Q: A phenylalanine sits on the first strand of this target, a type II toxin-antitoxin system RelE/ParE family toxin from Lysobacter. How does an 85-residue minibinder meet the site around it?

The target is: MIRFAPRAVADLEALHAYLSRHAGYVRADHELASLVDWCGSFSIFPHRGTLRDDVLPGLRVAHHRERTAVALRVDEAHARVAILAVYPRGRDVDAALQTIGA

The starting binder is: MKKIDKPWVEVPASPKNKAEAFANMQKQLIDYFKERGAKDIKKEIKKFDFHLNILLLLLAKGVEPARLNLETGEIEFKPKKKKKQ

Predicted complex (target, then binder):
């Protein structure tokens, strides 16, 4: 089971709007679809990315195509993965993670 | 809040095309906001246009069930096992 938290959906919308403006809608739709499909793979491979238990238990940060970072939390007991936030290329992820519970 | 089985918008099971799926999900939104007595239903449903587009992307990937929680804005789905060729 995969869940996009409300913050992650808002981040996806902001990313899509940015890509639409700079690369056009066809490219933006492709990138969004690719990213969403990749997020689905965490139901099979939930332990990808860098573990950040120092921020939040079960938190991981994974990068899609070396561009977009995704913060996710794995609940192994319930076989659930929550996508908590999406960070565009160039974002200071360590700084951004400090607000993930806000 | 009570045991509400959920204010979810669900992806329709067998739509003819994207436009039919989108219209179906929009009708679910309209019905939800009508039932709650929303003052400006058009304004309320427009807030979820992007969420519906995500549900359409999930449908195109063969991902079912997928649904949107209207109280939280959260999207939930169960990815299908990749079909071997």
């Amino acid at each position: 089971m995969i869940r996009f938290a409300p913050r992650a959906v808002a981040d996806l919308e902001a990313l899509h709007a940015y890509l639409s403006r700079h690369a056009g809608y066809v490219r933006a739709d492709h990138e969004l679809a690719s990213l969403v499909d990749w997020c689905g793979s965490f139901s099979i491979f939930p332990h990808r990315g860098t573990l950040r238990d120092d921020v939040l238990p079960g938190l991981r940060v994974a990068h899609h195509r070396e561009r977009t970072a995704v913060a996710l939390r794995v609940d192994e007991a319930h076989a659930r993965v929550a996508i908590l936030a999406v960070y565009p290329r160039g974002r200071d992820v360590d700084a951004a993670l400090q607000t993930i519970g806000a | 809040m009570k045991k509400i089985d959920k204010p979810w918008v669900e992806v329709p099971a067998s739509p003819k095309n994207k436009a039919e799926a989108f219209a179906n999900m929009q009708k679910q939104l309209i019905d939800y906001f009508k039932e709650r007595g929303a003052k400006d239903i058009k304004k309320e449903i427009k807030k979820f246009d992007f969420h519906l587009n995500i549900l359409l992307l999930l449908l195109a990937k063969g991902v079912e069930p997928a649904r949107l929680n209207l109280e939280t804005g959260e999207i939930e789905f169960k990815p299908k096992k990749k079909k071997k060729q």

A: Every structure and outcome here is a computational prediction, and none comes from an assay. That phenylalanine is the target's Phe4. The binder's third strand runs beside it, with Ile75 and Phe77 forming backbone hydrogen bonds to target Phe4 and Ile2, respectively. The binder's second helix lies across the target's helices, meeting residues from Val9 to His16 and from Leu32 to Asp37.

Q: What does L52I do to binding?

A: Essentially nothing, by prediction. Position 52 is on the binder's second helix, but neither leucine nor isoleucine keeps steady contact with the target. Binder Lys61 loses touch with target Asp37 at no evident cost. The starting design stays.

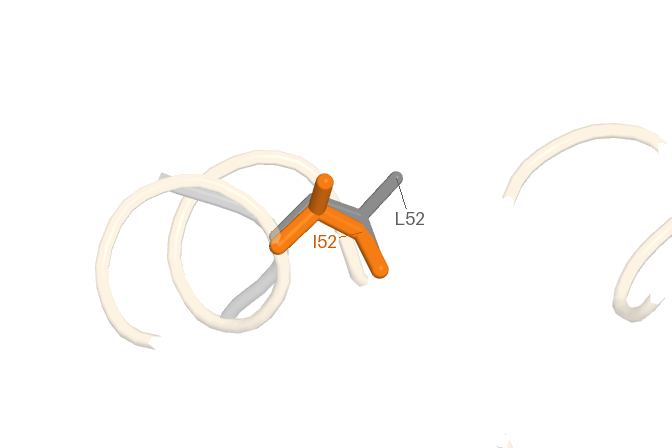
L52I is shown with no target residue near enough to draw; close-ups colour the old side chain gray, the new one orange and any target residues blue. Each close-up shows one of several predicted models, with close polar atoms joined by dashes; a bond that most other predictions lack is treated as absent in the text.

Q: Is F50E a favourable change?

A: No, it is predicted to be highly unfavourable. Phe50, on the second helix, rests against target Val9, Leu12, Glu13, His16 and Leu32. Glutamate keeps only Glu13, and neighbouring contacts rearrange. It probably leaves a hydrophobic patch uncovered while bringing like charges together.

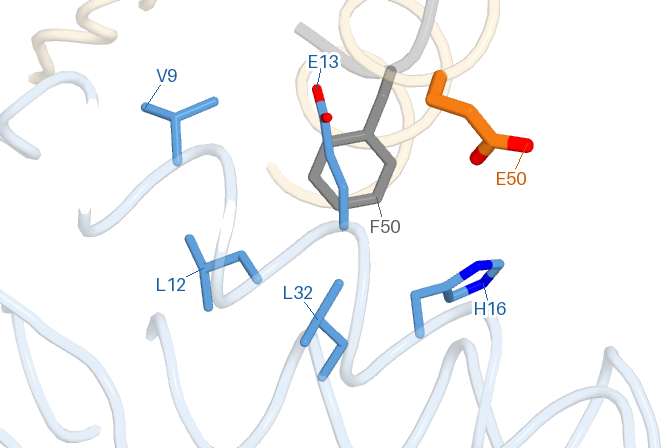
F50E is shown with target Val9, Leu12, Glu13, His16 and Leu32.

Q: Does I75D strengthen or weaken the complex?

A: It greatly weakens the modelled complex. Besides pairing its backbone with the target's strand, Ile75 nestles against target Phe4 and Val9. The mutant cannot be placed reliably, so its contacts are unknown, but burying a charge against those nonpolar residues is likely to be costly.

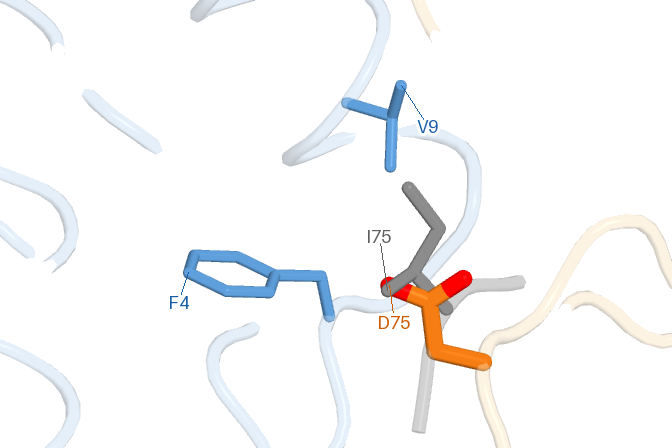
I75D is overlaid on the earlier design's pose, with target Phe4 and Val9.

Q: And E76R, what is its effect on binding?

A: Little or none is predicted. On the third strand, Glu76 touches target Met1, whereas arginine lies against target Arg3. That puts positive charges close together, which may be tolerable because long side chains can turn their tips toward water.

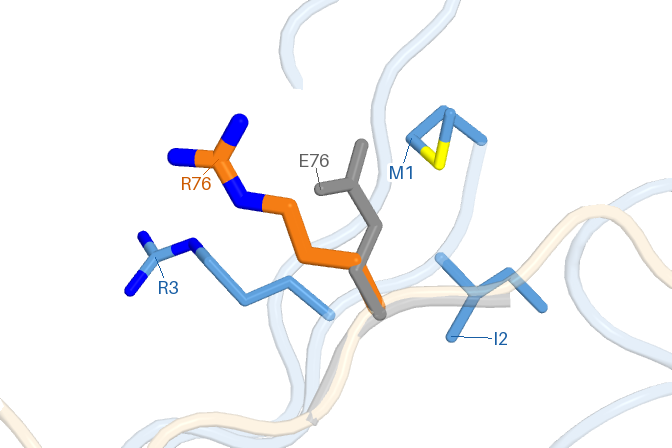
E76R is shown with target Met1, Ile2 and Arg3.

Q: Would E76D be favourable?

A: It is computed to be neutral. Aspartate trades the contact with target Met1 for a salt bridge to target Arg3. Since neither attraction nor repulsion shifts the outcome, charge at this position seems to matter little.

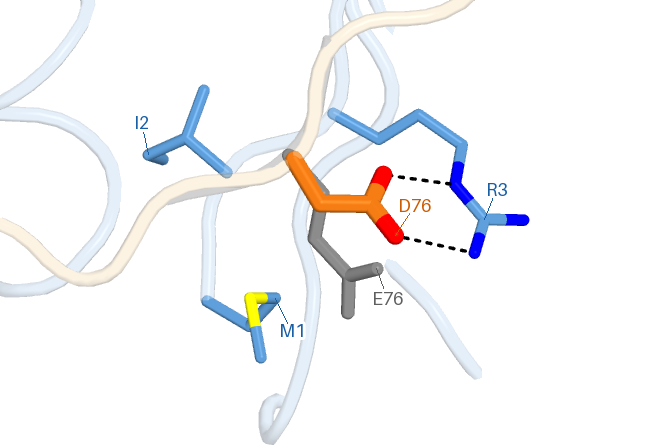
E76D is shown with target Met1, Ile2 and Arg3.

Q: Is the complex stronger or weaker with E74P?

A: Much weaker, according to the prediction. Glu74, on the third strand, touches target Arg3 and Pro6 and forms a salt bridge with that arginine. Proline still touches Arg3 but loses the bridge and Pro6. Its ring may also distort the strand next to binder Ile75, and this mutant cannot separate those explanations.

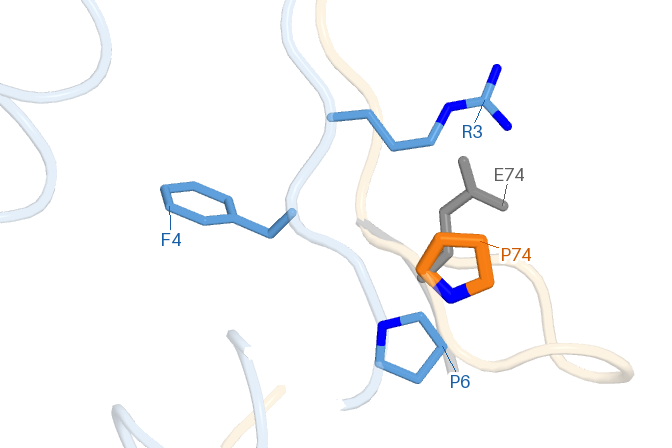
E74P is shown with target Arg3, Phe4 and Pro6.

Q: How does F50L affect binding?

A: It severely impairs predicted binding. Leucine keeps target Glu13 and His16 but gives up Val9, Leu12 and Leu32, and a new hydrogen bond from binder His51 to target Glu13 does not compensate. Hydrophobicity alone appears insufficient without the reach and breadth of the ring.

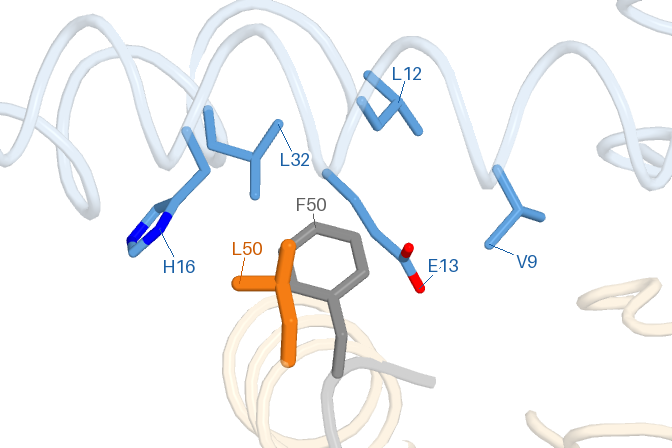
F50L is shown with target Val9, Leu12, Glu13, His16 and Leu32.

Q: Does E76S count as favourable?

A: It is predicted to be neither favourable nor harmful. Where glutamate leans on target Met1, the small serine only grazes Met1, Ile2 and Arg3, suggesting that this side chain contributes little. The starting sequence remains the best design so far.

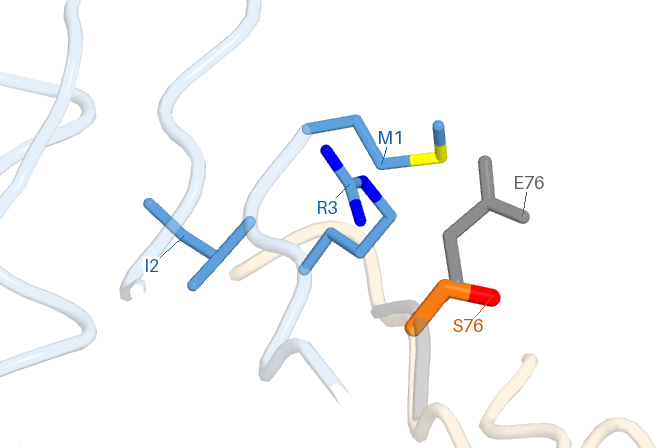
E76S is shown with target Met1, Ile2 and Arg3.

Q: Does V63A strengthen the complex or weaken it?

A: It strengthens the predicted complex, and this mutant becomes the best design so far. Position 63 lies in a binder loop after the second helix, where neither valine nor alanine makes lasting contact with the target. The contacts do not explain the gain, though a smaller residue might let the loop settle differently.

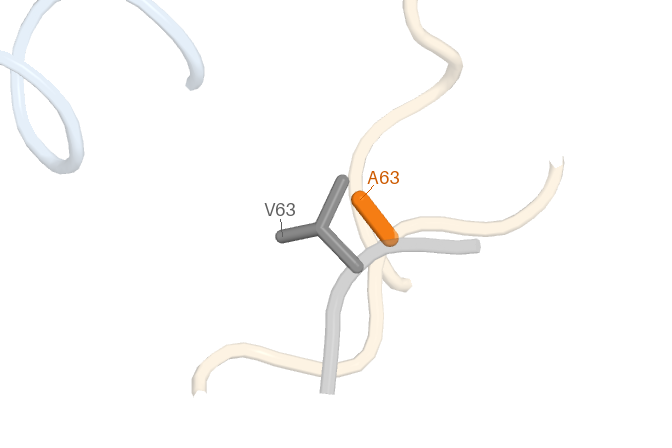
V63A is shown with no target residue near enough to draw.

Q: With Ala63 carried forward, what does F50I do to binding?

A: It impairs computed binding. Of the target residues that phenylalanine reaches, isoleucine retains only Glu13. Binder Leu57 gains target Val36, but binder Ile54 and Ile75 lose target Leu32 and Val9, respectively. A short, branched side chain probably cannot fill the ring's space.

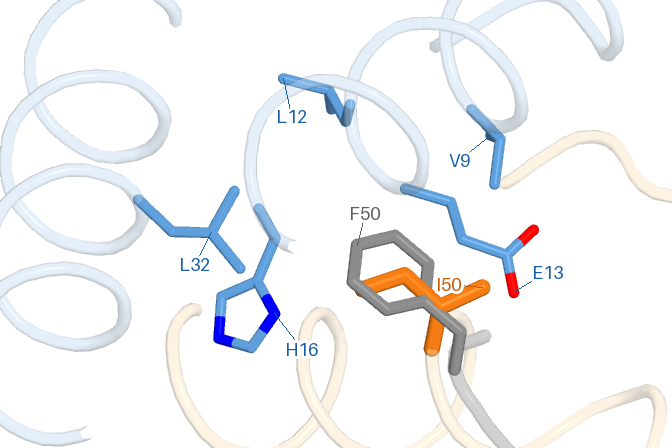
F50I is shown with target Val9, Leu12, Glu13, His16 and Leu32.

Q: Is H51Q favourable for binding?

A: It comes out neutral in the prediction and is not kept. Glutamine touches target Val9 from the second helix just as histidine does, although binder Phe50 loses its own contact with that valine. Either polar side chain seems adequate here.

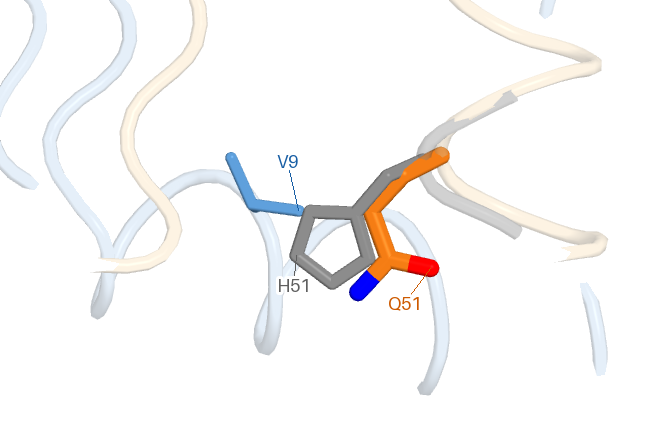
H51Q is shown with target Val9.

Q: Does I75Y make the complex tighter or looser?

A: Far looser, as modelled. Tyrosine preserves the backbone hydrogen bond to target Phe4 and still touches Phe4 and Val9, while binder Ile54 loses target Leu32. Those contacts hardly explain so large a drop. The bigger, more polar side chain may fit poorly in a space that suits isoleucine.

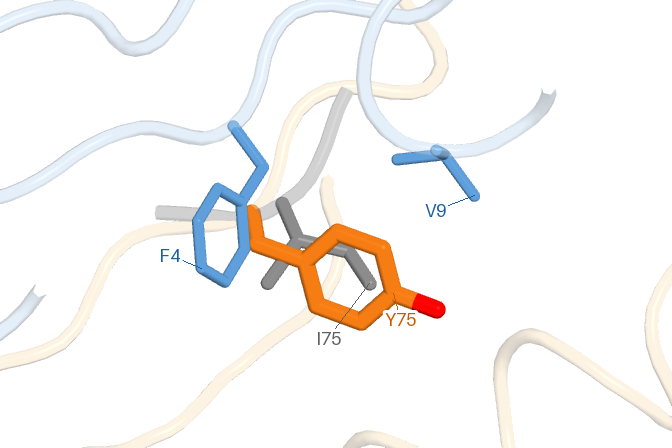
I75Y is shown with target Phe4 and Val9.

Q: What about K6N and binding?

A: Predicted binding improves, so Asn6 joins Ala63 in the best design so far. This loop position near the binder's N terminus has no persistent target contact with either side chain. Elsewhere, binder Glu74 stops resting against target Arg3. Nothing in these contacts accounts for the improvement.

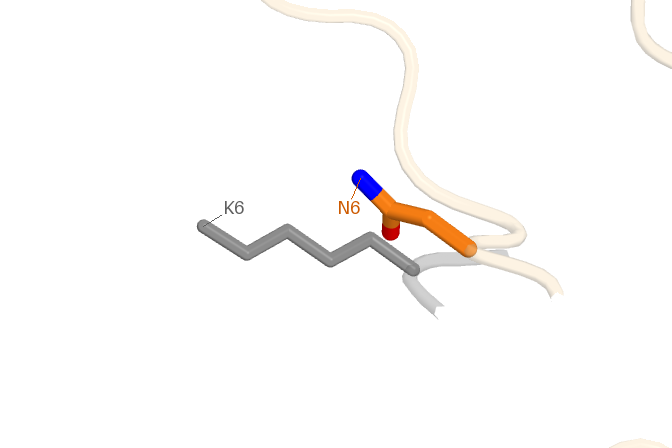
K6N is shown with no target residue near enough to draw.

Q: On that background, is F50Y a favourable change?

A: No, the prediction is unfavourable. Tyrosine keeps target Leu12, Glu13 and His16 and adds a hydrogen bond to the Leu12 backbone, but loses Val9 and Leu32. Binder Leu57 and Glu74 pick up target Val36 and Arg3, respectively, without rescuing it. Satisfying the hydroxyl may draw the ring away from its nonpolar partners.

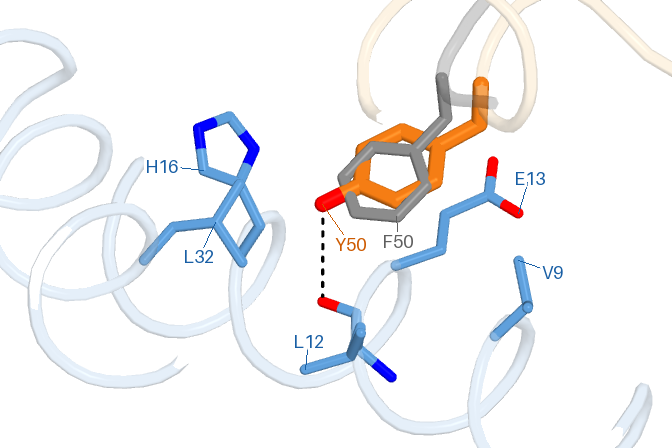
F50Y is shown with target Val9, Leu12, Glu13, His16 and Leu32.

Q: Does I54L strengthen or weaken the complex?

A: It is expected to do neither, so Ile54 stays. On the second helix, isoleucine contacts target Leu32, whereas leucine only brushes target Phe4, Leu12 and Val36. Binder Leu57 takes over from Leu58 against target Val36, and binder Glu76 gains a salt bridge to target Arg80. These small shifts may balance out.

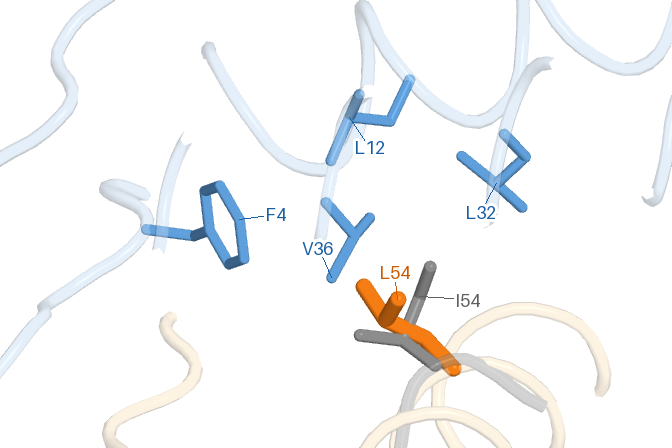
I54L is shown with target Phe4, Leu12, Leu32 and Val36.

Q: How does binding respond to N53L?

A: Predicted binding is about the same, and the change is not kept. Asn53, on the second helix, has no stable contact with the target, while leucine reaches target Leu32. The added hydrophobic contact may be too peripheral to matter.

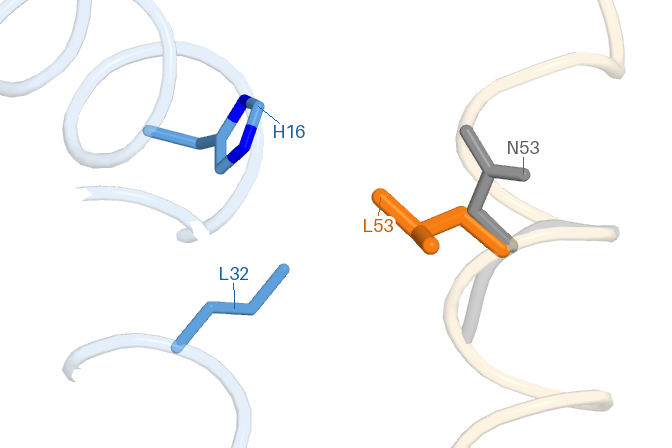
N53L is shown with target His16 and Leu32.

Q: Which design is best overall?

A: The one carrying V63A and K6N. Its predicted binding is far better than that of the start, and its interface is modelled with confidence, although both changes lie in loops without steady target contact.

Its sequence is: MKKIDNPWVEVPASPKNKAEAFANMQKQLIDYFKERGAKDIKKEIKKFDFHLNILLLLLAKGAEPARLNLETGEIEFKPKKKKKQ

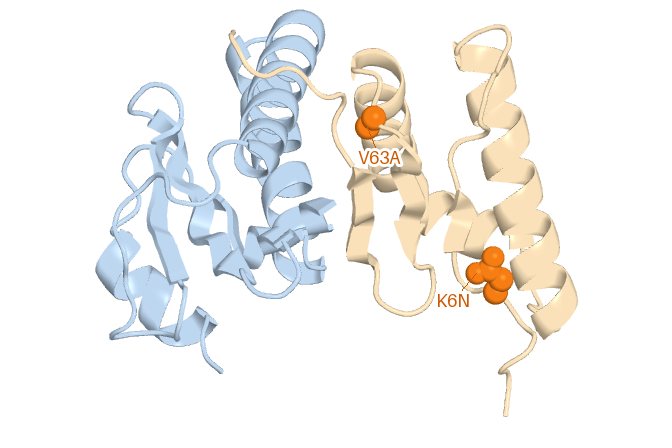
The whole final complex is shown with the target pale blue, the binder pale orange and the side chains changed by K6N and V63A as orange spheres.

Q: So what does this target want from a binder?

A: The predictions favour a strand paired with the target's first strand, beside a helix that covers its hydrophobic surface. On the binder's helix, position 50 does best with phenylalanine, which spans target Val9, Leu12, Glu13, His16 and Leu32. Binder Ile54, Leu57 and Leu58 extend the nonpolar cover over target Leu32, Ala33 and Val36.

On the binder's strand, the predictions favour isoleucine at 75, against target Phe4 and Val9, and glutamate over proline at 74. Binder Phe77 continues the pairing and Pro79 adds contacts beyond it, though neither is varied here, nor are Leu57 and Leu58. Position 76 accepts either charge or a small polar residue, and 51, 53 and 54 tolerate the alternatives tried. In the loops, Asn6 and Ala63 are preferred for reasons the contacts do not reveal.

The changes to avoid, by prediction, are an acidic, aliphatic or hydroxyl-bearing replacement for Phe50, aspartate or tyrosine at 75, and proline at 74. A new hydrogen bond or salt bridge does not by itself promise a gain, especially when it comes at the expense of a close hydrophobic fit.